Researcher: Which surface does this nanobody cover on bacterial thioredoxin TrxA?
The target is: MVDYWAEWCGPCKMIAPVLDEVARDYQGKLKVCKLNIDENQDTPPKYGVRGIPTLMLFKDGNVEATKVGALSKSQLAAFLDANI
The starting design is: DVQLVESGGGSVQAGGSLRLSCAASGKTDSSTGWGWFRQAPGKEREGVAAGHWGVDGAYYADSVKGRFTVSLDNAENTVYLQMNSLKPEDTALYYCAAVKNTPGVYLDPEEYSYWGQGTQVTVSS

Backbone model:
């Protein structure tokens, strides 16, 4: 799963601790990666990212699902459980 | 309870520059999102740039990256769009938009609740 974020994005920083918890809880089932959109400007448009935060789930190199906006740990867990 | 007024539109030749202004009245803070949008005749409204009121930084549409830059005047509650290296394809009616209590920063017009009247930008070849 890729987290598209920026330092100036308040909602992006609010979900960072939630993502850290999920990375531990889903260890061995999910890899959580972060992409700073200010440092990696070509990748977001390639995958149709229209804003931040965006969480993009990849399975076998393909986009499986996308979730936009800051969410709670329970909302994130529900998203992951439905798609992995 | 947010009112937005765009200004700074006009006509320029290709390669030229314009600076648009979006002045807000009403209550805005860092939880309030702003967006710059444009609509060419016969086309759907598209996002140009988006960010948070009072916070430096923006997410830009790929078509304008490196040419358009946002800046802020927090004392005047104003967002500027500096448009450089303008192309005929940039010709459109440009809108400023806002949304309260946003969970993020988006280029989708459906995420926004408050809209300005628009300012026309015309780029001739």
């Amino acid at each position: 799963m890729v987290d598209y974020w920026a330092e100036w994005c308040g909602p992006c920083k609010m979900i960072a601790p939630v993502l850290d918890e999920v990375a531990r809880d889903y260890q061995g089932k999910l890899k959580v990666c972060k992409l700073n959109i200010d440092e990696n400007q070509d990748t977001p448009p390639k995958y149709g990212v229209r804003g931040i935060p965006t969480l993009m789930l990849f399975k076998d190199g393909n986009v499986e699902a996308t979730k936009v906006g800051a969410l709670s740990k329970s909302q994130l867990a529900a998203f992951l459980d439905a798609n992995i | 309870d947010v009112q937005l007024v765009e200004s700074g539109g006009g006509s320029v030749q290709a390669g030229g520059s314009l600076r648009l202004s979006c002045a807000a009245s009403g209550k805005t803070d860092s939880s309030t999102g702003w967006g710059w949008f444009r609509q060419a005749p016969g086309k759907e409204r598209e996002g140009v740039a988006a960010g948070h009121w009072g916070v430096d930084g923006a997410y830009y549409a790929d078509s304008v990256k490196g040419r358009f830059t946002v800046s802020l005047d927090n004392a005047e509650n104003t967002v500027y769009l500096q448009m450089n290296s303008l192309k005929p394809e940039d010709t459109a009616l440009y809108y400023c938009a806002a949304v309260k209590n946003t969970p993020g920063v988006y280029l989708d017009p459906e995420e926004y609740s408050y809209w300005g009247q628009g300012t026309q930008v015309t780029v001739s070849s």

Modeller: It covers the target's loops around W8 and R50 to I52, reaching G69 and A70. Numbering is sequential along each chain, not an antibody scheme. Every structure and binding outcome here is computed, not measured.

In the binder's CDR2, H52 and V55 rest against target W8, while Y59 hydrogen-bonds to the backbone of target V49. In CDR3, P103, V105 and L107 make backbone hydrogen bonds with target A70, I52 and R50, respectively. Binder Y106 lies over target G51, I52 and V68, and binder D108 forms a salt bridge with R50.

Researcher: All substitutions are in the binder, and the parent is the best design so far. What about D to P at position 56, A to L at 58 and D to Y at 108?

Modeller: This mutant is predicted to bind far more weakly, with no reliable placement. D56 and A58 only graze target W8 in the parent. Tyrosine cannot keep the salt bridge to target R50, which may contribute.

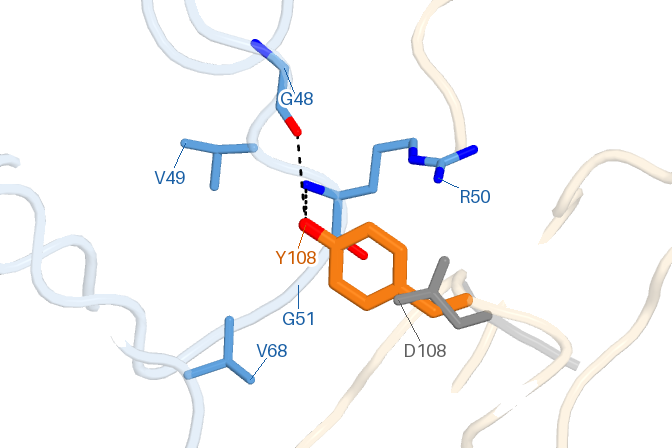
D to Y at 108 near target R50, with the old side chain gray, the new orange and target residues blue. Dashes in these pictures mark polar contacts in a single prediction; the text goes by what most predictions agree on, which may be fewer bonds.

Researcher: And P to V at position 103 with V to Y at 105?

Modeller: Far inferior by the score, and its position on the target is uncertain. Both sites normally pair with the target's backbone. Tyrosine might crowd target W8, but neither substitution is isolated.

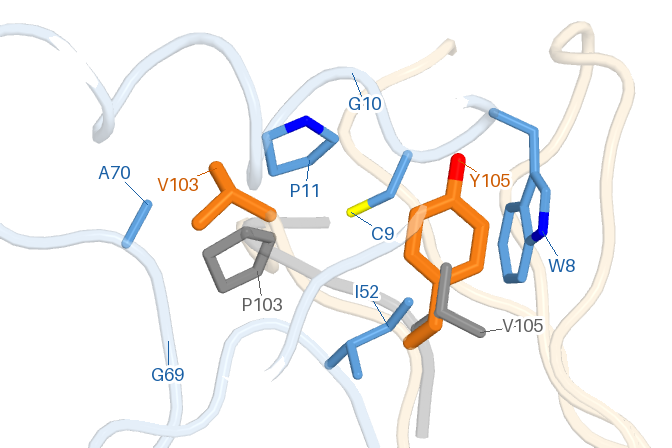
P to V at 103 and V to Y at 105, near target W8, I52 and A70.

Researcher: D to G at position 56, P to L at 103 and S to D at 113?

Modeller: This mutant is predicted to bind more tightly and becomes the parent. L103 keeps the backbone bond and adds nonpolar contact with target A70, a plausible benefit. G56 still only brushes target W8, and CDR3 position 113 stays off the interface, though either could help indirectly.

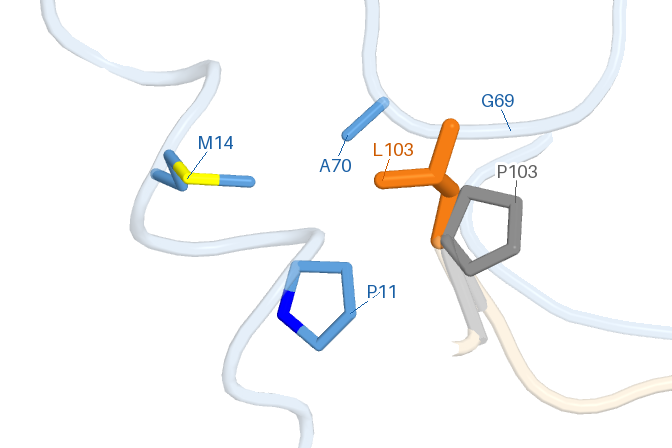
P to L at 103, near target G69 and A70.

Researcher: Y to F at position 59 with Y to K at 106?

Modeller: It is inferior by the score. Without the hydroxyl, F59 loses the hydrogen bond to target V49, trading target I37 and P44 for W8 and I52. K106 retains only target V68, losing tyrosine's broad contact and its bonds to the P53 and G69 backbone. Binder D108 also sits less snugly against R50.

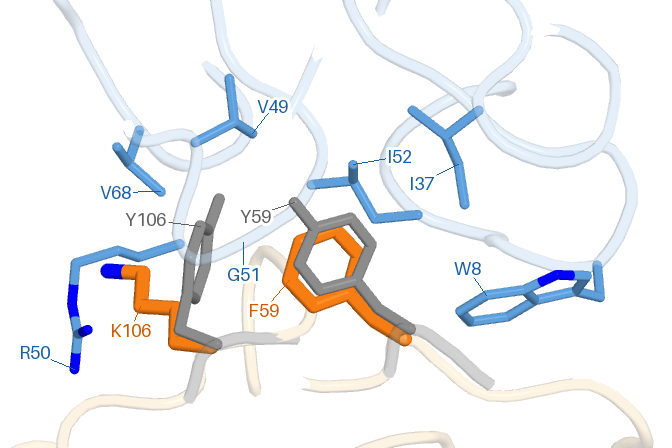
Y to F at 59 and Y to K at 106, near target V49, I52 and V68.

Researcher: H to V at position 52 and A to L at 58?

Modeller: Predicted binding is much weaker, with no dependable arrangement. Valine may be too short to replace the ring against target W8 and P11, or leucine too bulky at 58.

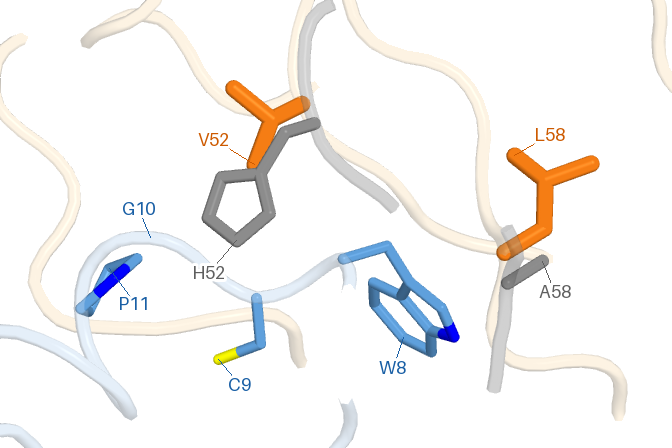
H to V at 52 and A to L at 58, near target W8 and P11.

Researcher: L to I at position 103 and Y to I at 106?

Modeller: The mutant is far inferior by the score. I103 keeps its backbone bond but no longer nestles against target A70. I106 reaches only target V68, suggesting that hydrophobicity alone cannot replace tyrosine. Binder V105 gains contact with target I52, but contacts with target W8, P44 and R50 loosen.

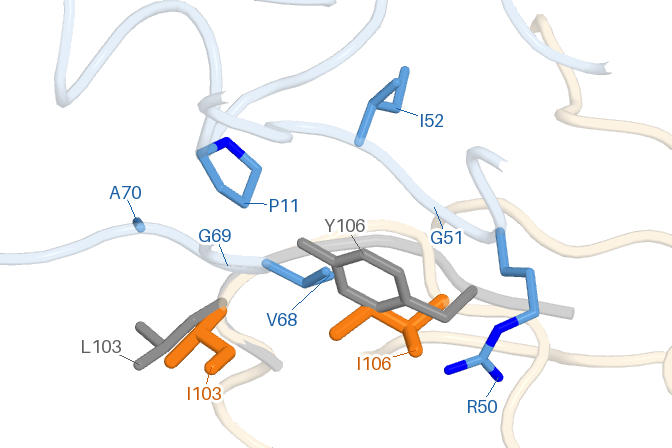
L to I at 103 and Y to I at 106, near target V68 and A70.

Researcher: Y to L at position 59, Y to E at 106 and L to E at 107?

Modeller: These are predicted to weaken binding greatly, leaving the complex uncertain. Both hydrogen-bonding tyrosines go, along with the leucine against target R50. Burying new charges there is probably costly.

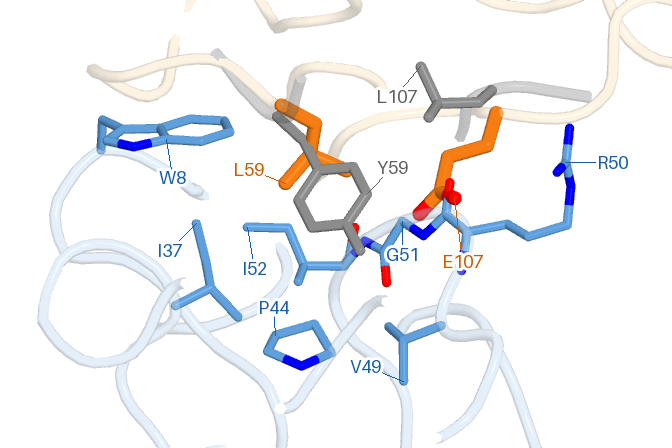
Y to L at 59 and L to E at 107, overlaid on the parent's pose near target V49 and R50.

Researcher: G to I at position 57 and L to I at 103?

Modeller: By the score it is greatly inferior, and no placement is convincing. G57 only skims target W8, but CDR2 may need its flexibility. Isoleucine's branching near the backbone might also fit poorly beside target A70.

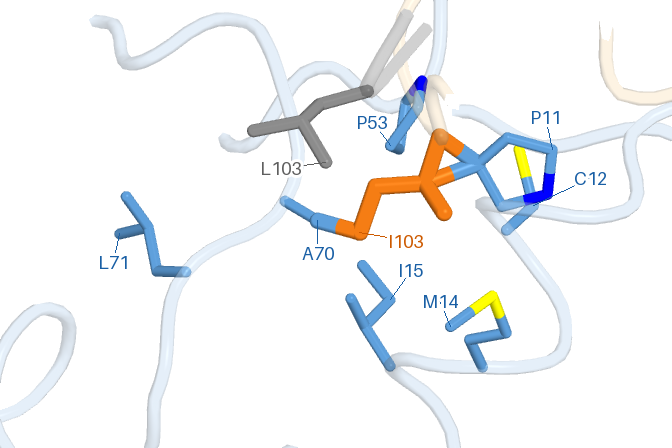
L to I at 103, near target P11, M14 and A70.

Researcher: G to L at position 56 and D to G at 108?

Modeller: Much weaker binding is predicted. L56 gains nothing against target W8, while G108 loses the salt bridge and hardly reaches target R50. The missing charge pair is the likelier cause.

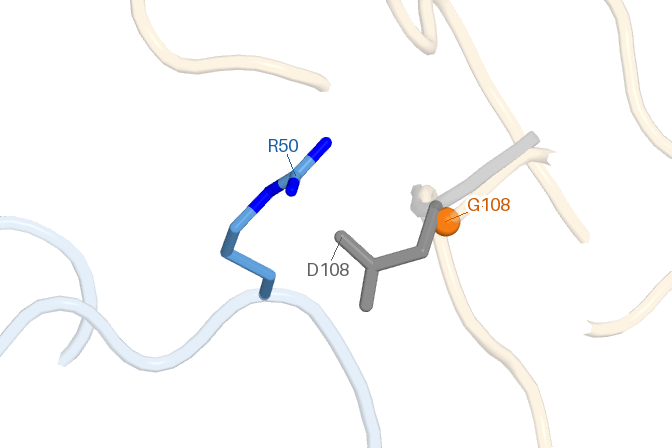
D to G at 108, near target R50.

Researcher: A to E at position 50, G to R at 51 and Y to M at 106?

Modeller: This one is far inferior by the score and cannot be placed reliably. Large charged residues replace small CDR2 residues at the fringe of target W8, perhaps disrupting the loop. Methionine also lacks tyrosine's ring and hydroxyl.

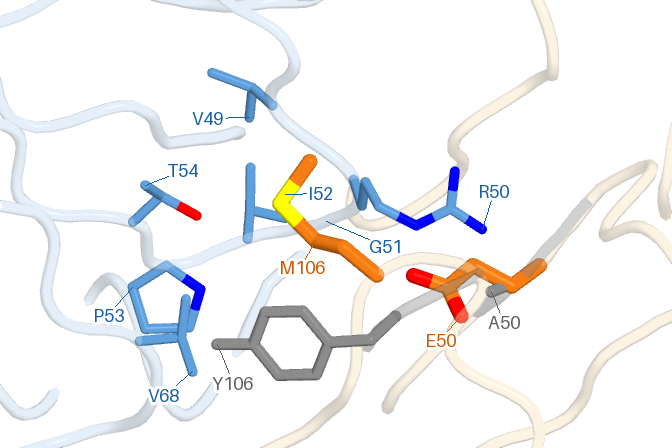
A to E at 50 and Y to M at 106, overlaid on the parent's pose near target I52 and V68.

Researcher: V to I at position 55, A to P at 58 and L to G at 107?

Modeller: The mutant is expected to bind far more weakly, with an unresolved pose. Isoleucine is a mild change beside target W8, but proline constrains CDR2, and glycine may loosen the backbone pairing with target R50.

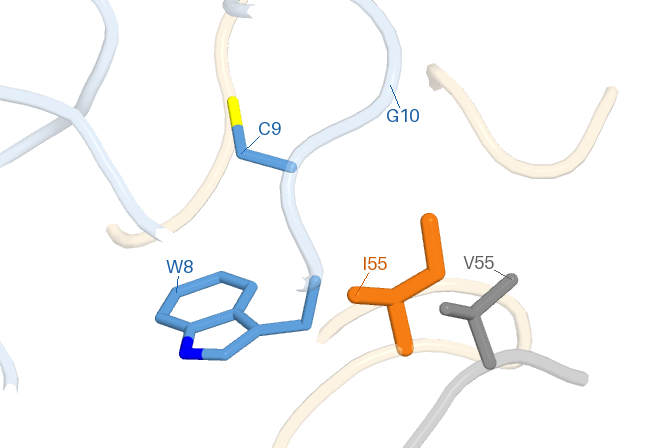
V to I at 55, near target W8.

Researcher: H to F at position 52 and D to E at 108?

Modeller: It is superior by the score, and both substitutions carry forward. F52 keeps target W8 and P11 and adds C9, a nonpolar patch that should suit a benzene ring. The longer E108 preserves the salt bridge to target R50. Their contributions cannot be separated.

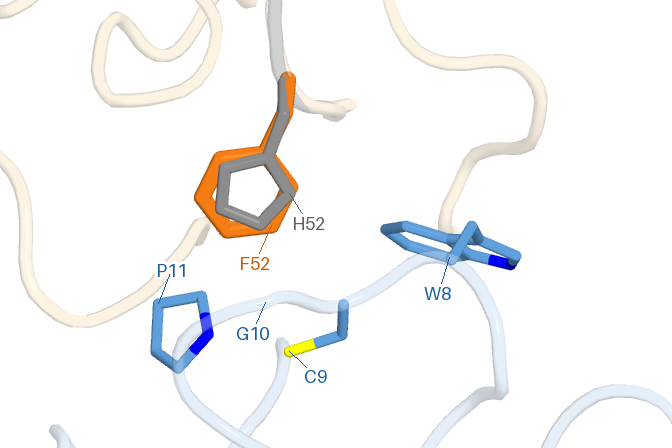
H to F at 52, near target W8, C9 and P11.

Researcher: A to N at position 58, L to V at 103 and G to P at 104?

Modeller: Predicted binding falls sharply, and the placement is doubtful. A58 only borders target W8 and D38. Valine shortens the side chain against target A70, and proline may distort the CDR3 stretch between two backbone bonds.

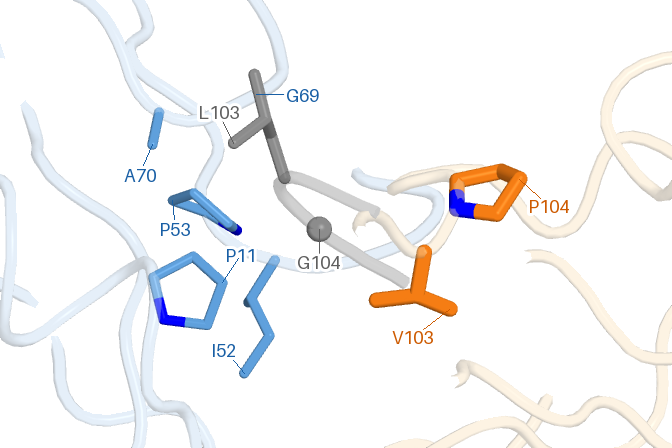
L to V at 103 and G to P at 104, overlaid on the parent's pose near target P11 and A70.

Researcher: G to L at position 51, G to L at 56 and Y to Q at 59?

Modeller: Far inferior by the score, without a trustworthy pose. Glutamine probably cannot span target I37, P44 and V49 to G51 as tyrosine does, and the leucines may crowd CDR2.

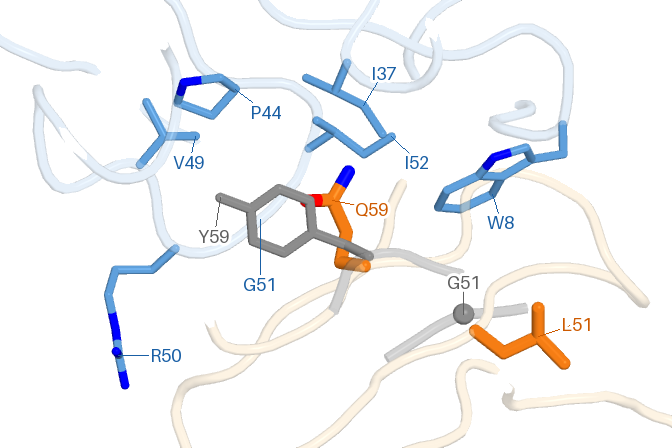
G to L at 51 and Y to Q at 59, overlaid on the parent's pose near target W8 and V49.

Researcher: A to V at position 50 and V to E at 99?

Modeller: Tighter binding is predicted, making this the parent. The contacts do not explain why: V50 remains marginal to target W8, E99 in CDR3 makes no lasting contact, and binder V105 even loses its contact with W8.

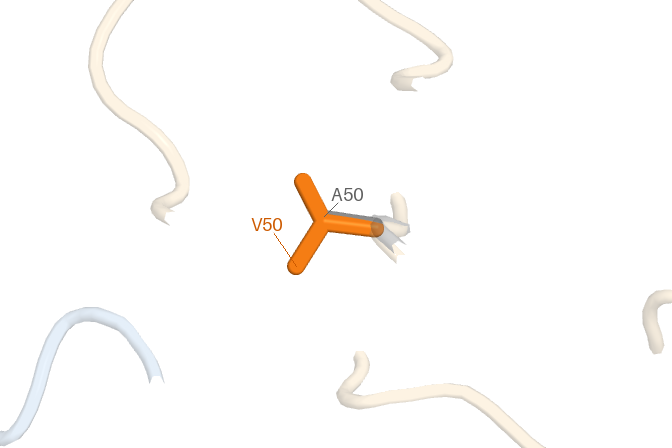
A to V at 50, with no target residue close enough to draw.

Researcher: F to L at position 52 and L to P at 103?

Modeller: The mutant is greatly inferior by the score. L52 holds only target C9, giving up W8 and P11. P103 keeps just the backbone bond to target A70. Binder V105 regains W8, evidently without compensating.

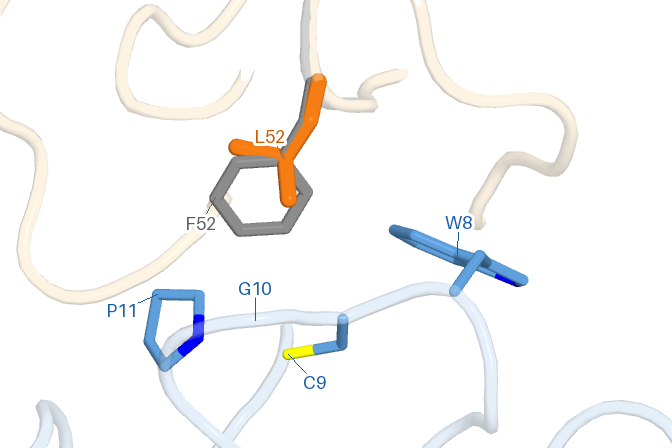
F to L at 52, near target W8, C9 and P11.

Researcher: G to I at position 57 and G to E at 104?

Modeller: It is predicted to bind much more weakly, with no credible placement. G104 lies close to target P11, I52 and P53, nonpolar surroundings that may not accommodate glutamate. Losing G57 could also matter.

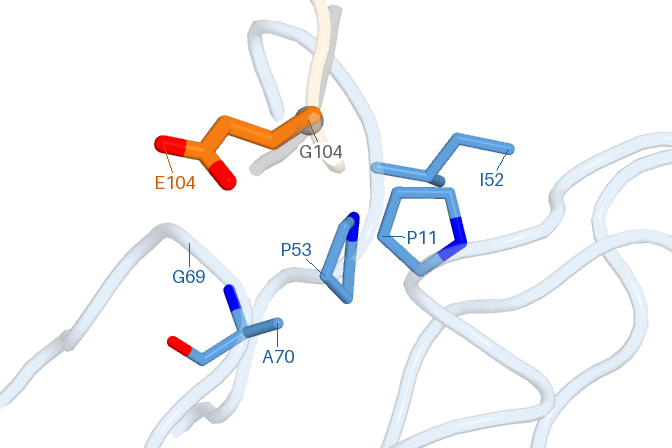
G to E at 104, overlaid on the parent's pose near target P11, I52 and P53.

Researcher: Which design is best overall?

Modeller: The one carrying V50, F52, G56, E99, L103, E108 and D113. It is far superior to the start by the score, with a confidently predicted interface.
Its sequence is: DVQLVESGGGSVQAGGSLRLSCAASGKTDSSTGWGWFRQAPGKEREGVAVGFWGVGGAYYADSVKGRFTVSLDNAENTVYLQMNSLKPEDTALYYCAAEKNTLGVYLEPEEYDYWGQGTQVTVSS

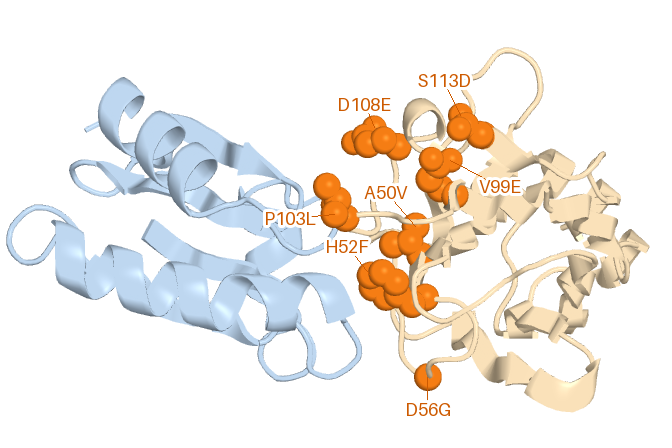
The final complex, target pale blue and binder pale orange, with changed side chains as orange spheres.

Researcher: What does this target want from a binder?

Modeller: The predictions favor an aromatic ring at binder position 52 against target W8, C9 and P11, and tyrosines at 59 and 106 for broad contact and hydrogen bonds to the target's backbone. They favor leucine at 103 beside target A70, an acid at 108 for target R50, and intact backbone pairing through 103, 105 and 107. Framework D62 and K65 hold the edge at target P45 and Q41.

They disfavor replacing either tyrosine, removing that acid, or enlarging binder G51, G57, A58 or G104. Because substitutions come in groups, each single-position preference remains an inference.